Student: The target is a Nitrosopumilus output domain-containing protein from Candidatus Marsarchaeota group 2: MVLPLSEREAEIADCVDKVLTEVLGEFAKRAIMITMNEKGITPSDIVNQPDRFMDGLRSVFGSGAGVLEKAFIFEVCKRFRVDTRSVANLSFADLVKRMRNHSEG

The starting nanobody, numbered sequentially along its chain, is: QVKLQESGGGLVQPGESLTLSCAVSVRISDDFRLGWYRQAPGKQREMVASIFGGGVLFYLDSVKGRFTVSRDNTKNTVKLQMNSLKPEDTAIYYCNAFLIERGTFRKYWGQGTQVTVSS

Co-folded model of the target and the binder:
């Protein structure tokens, strides 16, 4: 059975939030999200505009954003029980698009 | 092994200034985050000021306008200029680095330097 779209989106956002908290800690995570919000990038962009979200992280972290991207992909695969080999060549944005396009069944 | 060594702490009067310095044992890069945390007795450690890999600066609201974080990549140092010090700034100040090593994040902490602002 596939989760409804709104639940899948919430789970993807939670995966990203979990990774950011584990890497940065809660205080630094909030500071980064405030900084990105000043650039017009909000938490809803994680699922609605994932390319813009990742561009925002790159502007803040530089090359470190790539390591975060890999961790996001891993966490989403873990949460949705997706074989990481099946998505090995996908960006985070591509993975989000794939996960949003799954039909309910 | 990355090592961080703080210096510049001490006892000062309210309104005075201190400069903290952190020597980093490896070449500083723009790969992630460098900065300063502090911990007062009985409180959680909190981020005071950071320089993120993209050059973005962050400051705790209570220190904005008074503290300035900077780095000198040629000298491998991170500095915290603390002006207009208040008793509530009293804490152990820690240098912190988040670096990318072998595709993972590694956190490094200094031993801390005490800053005491008399009340």
């Amino acid at each position: 059975m596939v989760l409804p779209l709104s639940e899948r989106e919430a789970e993807i956002a939670d995966c990203v939030d979990k990774v950011l908290t584990e890497v940065l800690g809660e205080f630094a995570k909030r500071a980064i999200m405030i900084t990105m919000n000043e650039k017009g990038i909000t938490p809803s962009d994680i699922v609605n505009q994932p390319d813009r979200f990742m561009d925002g992280l790159r502007s803040v972290f530089g090359s470190g954003a790539g390591v975060l991207e890999k961790a996001f992909i891993f966490e989403v695969c873990k949460r949705f029980r997706v074989d990481t080999r099946s998505v090995a060549n996908l960006s985070f944005a591509d993975l989000v698009k794939r996960m949003r396009n799954h039909s309910e069944g | 092994q990355v090592k961080l060594q703080e210096s510049g702490g001490g006892l000062v009067q309210p309104g005075e200034s201190l400069t903290l310095s952190c020597a980093v044992s490896v070449r500083i890069s723009d790969d992630f985050r460098l900065g300063w945390y502090r911990q007062a007795p009985g409180k959680q450690r909190e981020m005071v000021a950071s320089i993120f890999g993209g050059g973005v600066l962050f400051y705790l609201d209570s220190v904005k306008g008074r503290f300035t974080v900077s780095r000198d990549n040629t000298k491998n140092t991170v500095k915290l200029q603390m002006n207009s010090l208040k008793p509530e700034d009293t804490a152990i100040y820690y240098c912190n680095a988040f670096l990318i090593e072998r595709g993972t994040f590694r956190k490094y902490w200094g031993q801390g330097t005490q800053v005491t602002v008399s009340s």

Tutor: Every structure and change in binding described here is predicted, not measured.

Student: Does isoleucine in place of the nanobody's Leu99, in CDR3, enhance binding?

Tutor: No, it reduces predicted binding. Neither design has a reliable pose, so contacts cannot say why. The starting design remains the reference, the best so far.

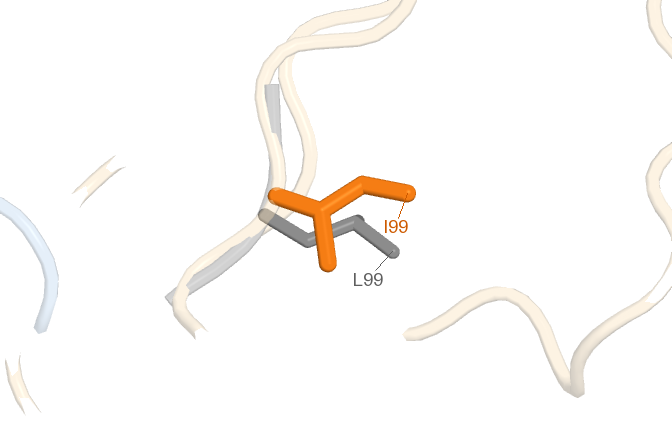
Isoleucine (new, orange) replaces Leu99 (old, gray), with no target residue (blue in other close-ups) near enough to draw. Each close-up shows one of several predicted models, with close polar atoms joined by dashes; some don't hold up in repeat predictions, and the text doesn't count them.

Student: Sort lysine in place of Gly54, in CDR2: stronger binder, weaker binder or no change?

Tutor: Weaker, by prediction. It adds length and positive charge, but placement on the target stays uncertain.

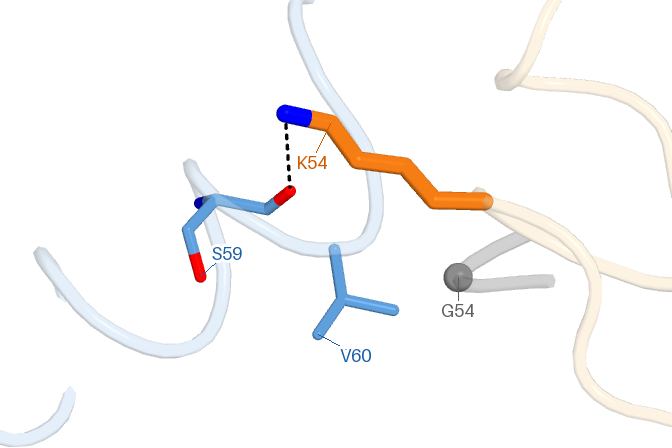
Lysine replaces Gly54 near target Ser59 and Val60, with the old binder laid onto the new pose.

Student: How does serine in place of Ile100, in CDR3, stack up against the reference?

Tutor: Behind it in predicted binding. A hydrophobic side chain becomes small and polar, with no trustworthy pose either way.

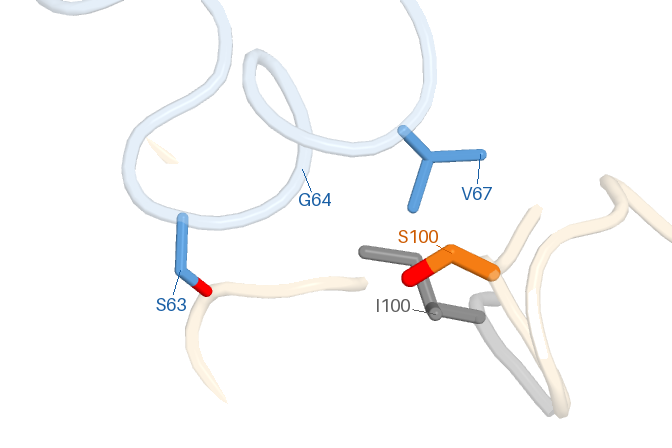
Serine replaces Ile100 near target Ser63, Gly64 and Val67.

Student: Does asparagine in place of Gly54 improve or spoil binding?

Tutor: It is predicted to spoil it. This neutral amide, like lysine, leaves the docking unresolved.

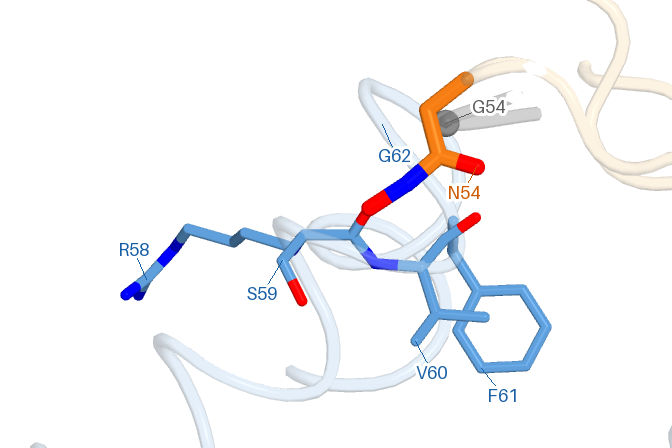
Asparagine replaces Gly54 near target Arg58 through Gly62.

Student: Does the mutant with aspartate in place of Gly53, in CDR2, lose affinity?

Tutor: Yes, predicted affinity falls. The loop gains a negative charge, but there are no dependable contacts to interpret.

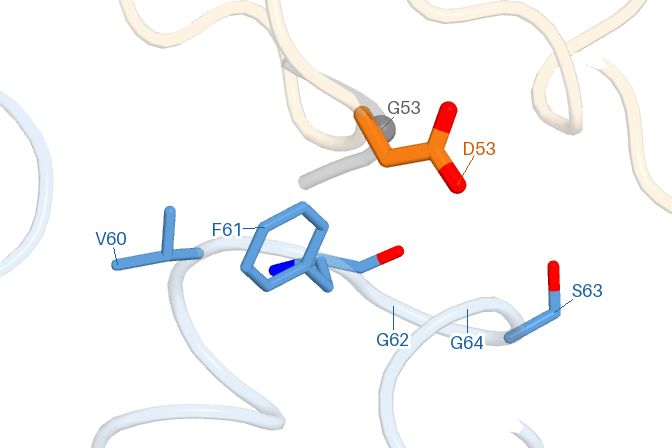
Aspartate replaces Gly53 near target Val60 through Gly64.

Student: Does methionine in place of Ile100 enhance binding?

Tutor: No, modelled binding drops, and the pose stays uncertain. Methionine is hydrophobic too, so that property alone seems insufficient.

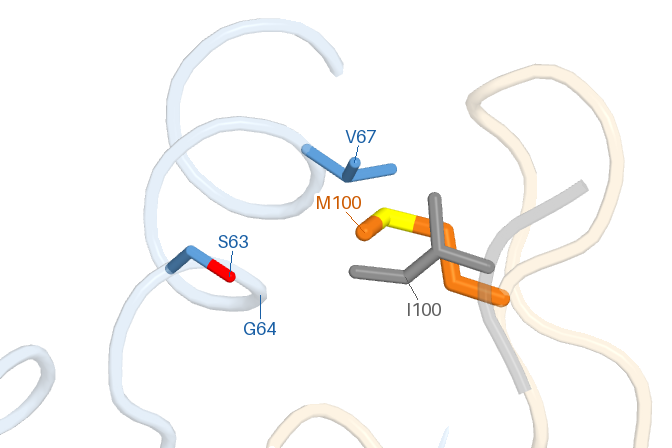
Methionine replaces Ile100 near target Ser63, Gly64 and Val67.

Student: Is isoleucine in place of Gly54 stronger, weaker or no change?

Tutor: Weaker, as computed, again without a credible pose. Charged, polar and hydrophobic replacements all trail glycine, perhaps because the loop needs its backbone freedom.

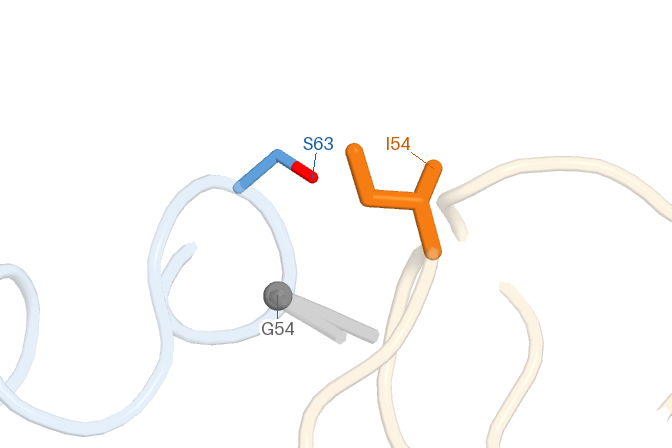
Isoleucine replaces Gly54 near target Ser63, with the old binder laid onto the new pose.

Student: How does asparagine in place of Phe98, in CDR3, compare with the reference?

Tutor: It comes out ahead in predicted binding and becomes the reference. A dependable pose now appears, with Asn98 hydrogen bonding to the backbone of target Val23. Phenylalanine's ring cannot make that bond, so the amide may help fix the nanobody in place.

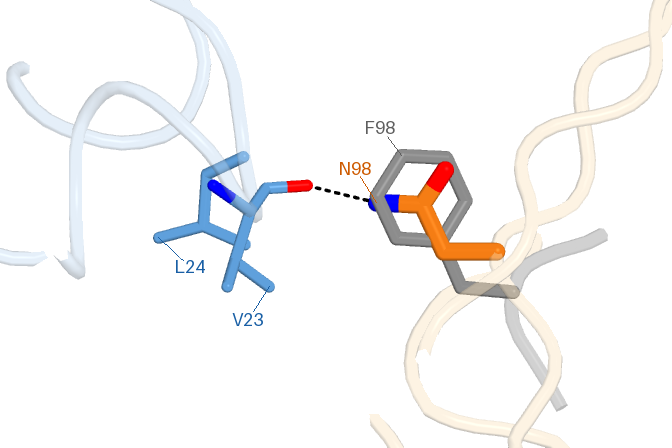
Asparagine replaces Phe98 near target Val23 and Leu24.

Student: Does leucine in place of Phe105, in CDR3, help or harm binding?

Tutor: It is predicted to harm it greatly. Phe105 lies against target Val23, Val67 and Leu68, and with leucine the pose becomes unreliable. That hydrophobic patch probably needs the broad ring to cover it.

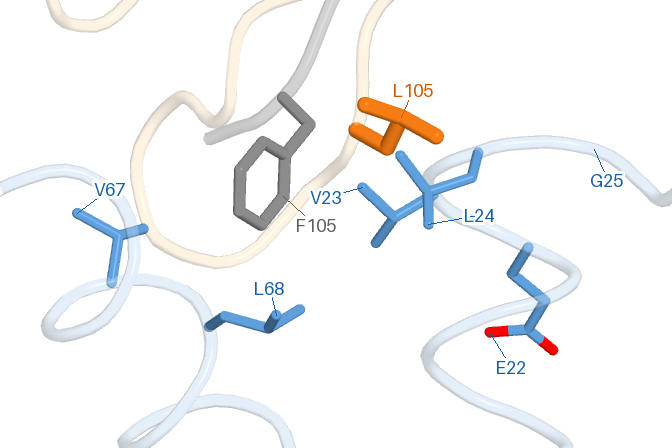
Leucine replaces Phe105 near target Val23, Val67 and Leu68, with the mutant laid onto the earlier pose.

Student: With Asn98 present, does aspartate in place of Gly53 cost affinity?

Tutor: Yes, the predicted loss is large. Gly53 just grazes target Val60, Phe61 and Gly62, and the mutant has no convincing pose. A charge may be hard to accommodate beside this mostly nonpolar stretch, or there may be no room.

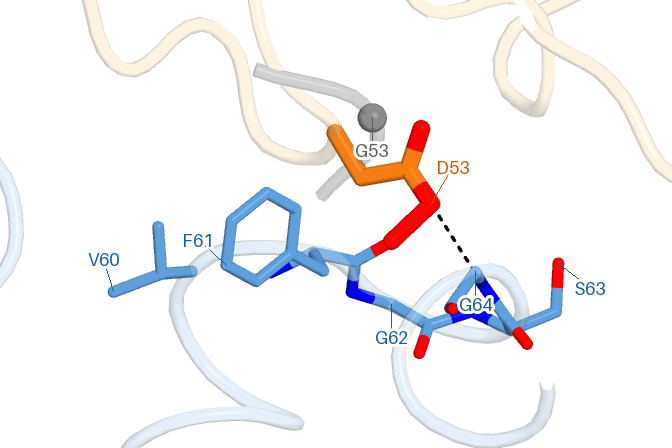
Aspartate replaces Gly53 in the Asn98 design, near target Val60 through Gly64.

Student: Does leucine in place of Phe32, in CDR1, enhance binding?

Tutor: Yes, it greatly enhances predicted binding, and this becomes the reference. Phe32 touches target Val23, Leu24, Phe61, Gly64 and Leu68; leucine keeps all but Val23. Elsewhere, the nanobody's Glu46 gains contact with target Phe27, Asn98 with target Leu24, and Ile100 with target Gly64. The smaller side chain plausibly fills the hydrophobic site while letting the surfaces settle closer.

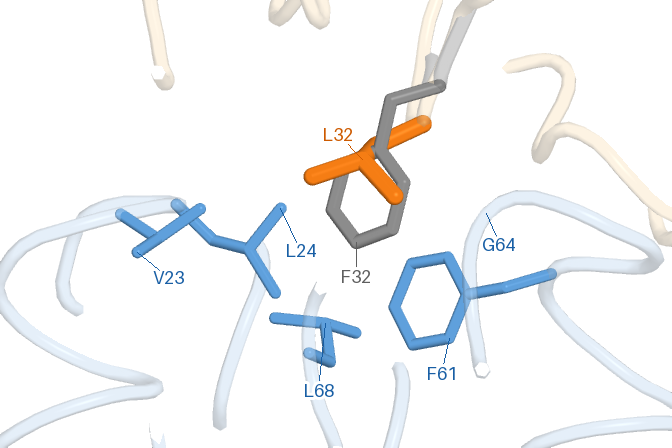
Leucine replaces Phe32 among target Val23, Leu24, Phe61, Gly64 and Leu68.

Student: Where does arginine in place of Lys107, in CDR3, fall: stronger, weaker or unchanged?

Tutor: Much weaker, in the prediction. Lys107 hydrogen bonds to the backbone of target Glu22 and rests against target Val23, whereas the mutant cannot be placed reliably. Both residues are positive, so arginine's bulkier tip or different bonding geometry may be responsible.

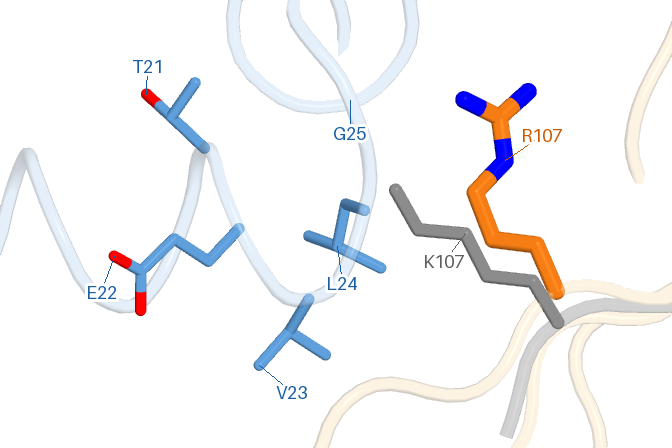
Arginine replaces Lys107 near target Glu22 and Val23, with the mutant laid onto the earlier pose.

Student: How does serine in place of Gly53 stack up?

Tutor: Far behind the reference in modelled binding. Glycine's light touch on target Val60, Phe61 and Gly62 gives way to an uncertain pose. Serine is small and neutral, so charge alone is unlikely to explain this position's sensitivity.

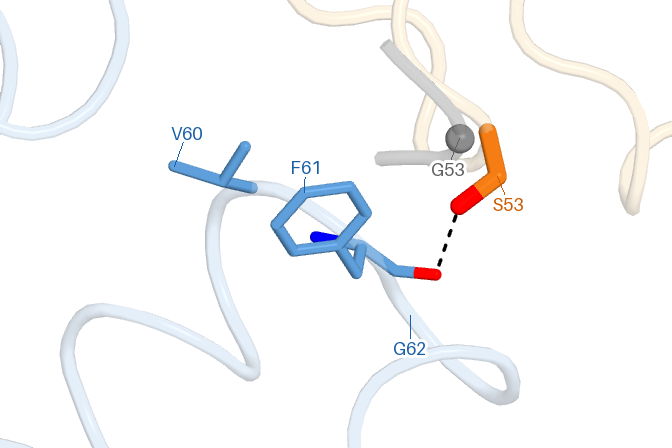
Serine replaces Gly53 near target Val60, Phe61 and Gly62.

Student: Does tyrosine in place of Asp31, in CDR1, improve or spoil binding?

Tutor: It improves predicted binding and joins Asn98 and Leu32 in the reference. Old and new residues both only brush target Phe61, so the contacts do not explain the gain.

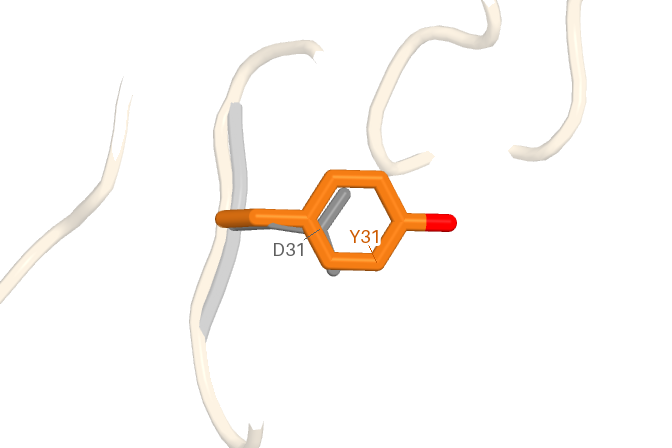
Tyrosine replaces Asp31, with no target residue close enough to draw.

Student: Does tyrosine in place of Val56, in CDR2, lower affinity?

Tutor: Yes, computed affinity drops. Val56 skims target Thr35, Ser59 and Val60, while tyrosine presses against Thr35. However, the nanobody's Tyr37 loses contact with target Phe27, and its Phe58 with target Ile34. The large ring may win its own contact by displacing the surrounding surface.

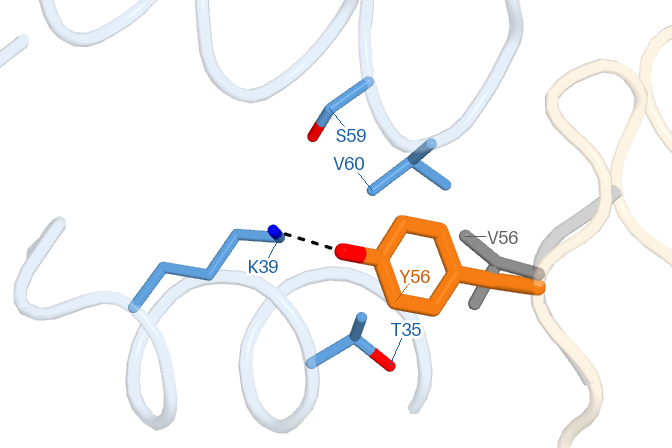
Tyrosine replaces Val56 near target Thr35, Lys39, Ser59 and Val60.

Student: Does valine in place of Leu32 strengthen binding?

Tutor: No, predicted binding weakens sharply. Leucine reaches target Leu24, Phe61, Gly64 and Leu68; valine reaches only Phe61. The nanobody's Val56 gains contact with target Val60, but its Phe58, Asn98 and Phe105 lose target Ile34, Leu24 and Ala71, respectively. Valine seems too short and phenylalanine too bulky, with leucine fitting between them.

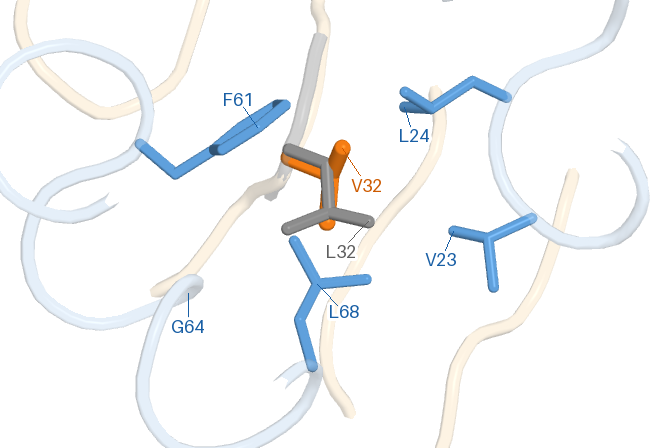
Valine replaces Leu32 among target Val23, Leu24, Phe61, Gly64 and Leu68.

Student: Is alanine in place of Gly103, in CDR3, stronger, weaker or no change?

Tutor: Essentially no change is predicted, and the reference keeps glycine. Either residue makes only glancing contact with target Val67, so the methyl group apparently adds little.

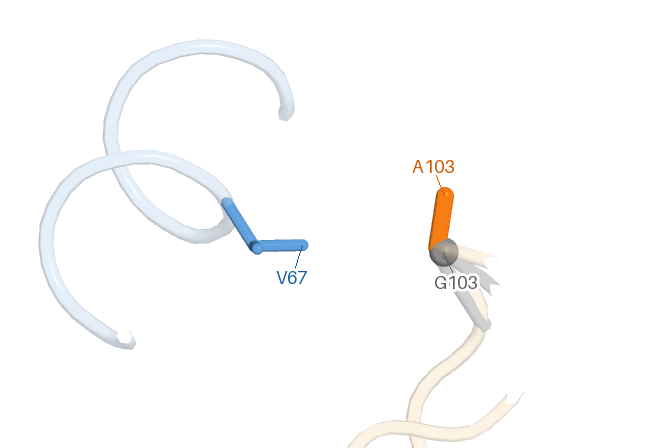
Alanine replaces Gly103 near target Val67.

Student: How does isoleucine in place of Gly53 compare with the reference?

Tutor: It falls far behind in predicted binding. Glycine sits lightly against target Val60, Phe61 and Gly62, and isoleucine leaves no reliable pose. Aspartate, serine and isoleucine differ chemically yet all lose, suggesting a tight space or a backbone shape that favors glycine.

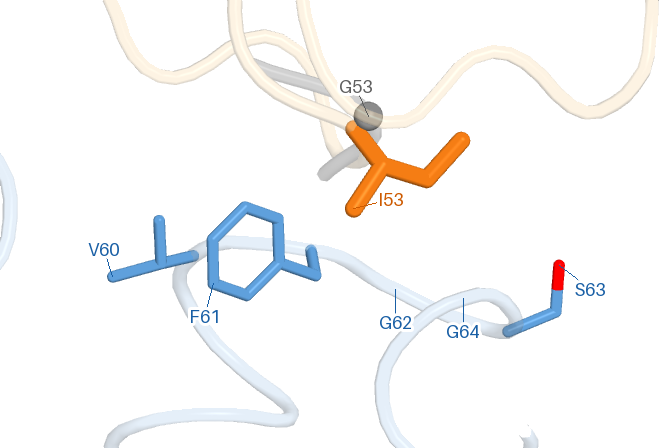
Isoleucine replaces Gly53 near target Val60 through Gly64, with the mutant laid onto the earlier pose.

Student: Which design is best overall?

Tutor: The one carrying Tyr31, Leu32 and Asn98, which has a confidently modelled interface and far better predicted binding than the start: QVKLQESGGGLVQPGESLTLSCAVSVRISDYLRLGWYRQAPGKQREMVASIFGGGVLFYLDSVKGRFTVSRDNTKNTVKLQMNSLKPEDTAIYYCNANLIERGTFRKYWGQGTQVTVSS

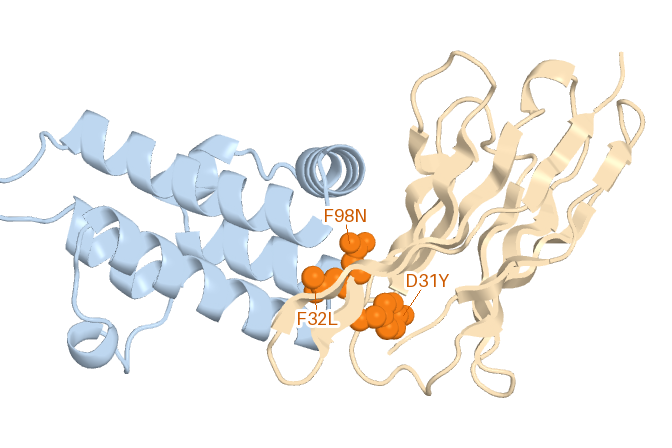
The final complex shows the target in pale blue, the binder in pale orange and the changed side chains as orange spheres.

Student: What does this target want from a binder?

Tutor: The predictions favor well-fitted hydrophobic side chains on its largely helical surface. The nanobody's Leu32 fits among target Leu24, Phe61, Gly64 and Leu68, and its aromatic Phe105 covers target Val23, Val67, Leu68 and Ala71, with Ile100 also on Val67. In CDR2, Phe52 meets target Ile32, Val60 and Phe61, and Phe58 meets target Ala31 and Ile34. Framework Tyr37, Glu46 and Met47 gather around target Phe27, although these and the CDR2 phenylalanines are not varied here.

The predictions also favor hydrogen bonds to the target's backbone: from the amide of Asn98 to Val23, from Lys107 to Glu22, and from the backbone of Gly54 to Val60. They prefer tyrosine to aspartate at nanobody position 31, for unclear reasons.

In the nanobody, they argue against replacing Gly53, putting phenylalanine or valine at 32, or adding tyrosine's bulk at 56. Changes at 54, 99 and 100 also lose, though on the weaker evidence of uncertain poses. Even similar residues, leucine at 105 or arginine at 107, bring large predicted losses, so shape appears to matter as much as chemical class.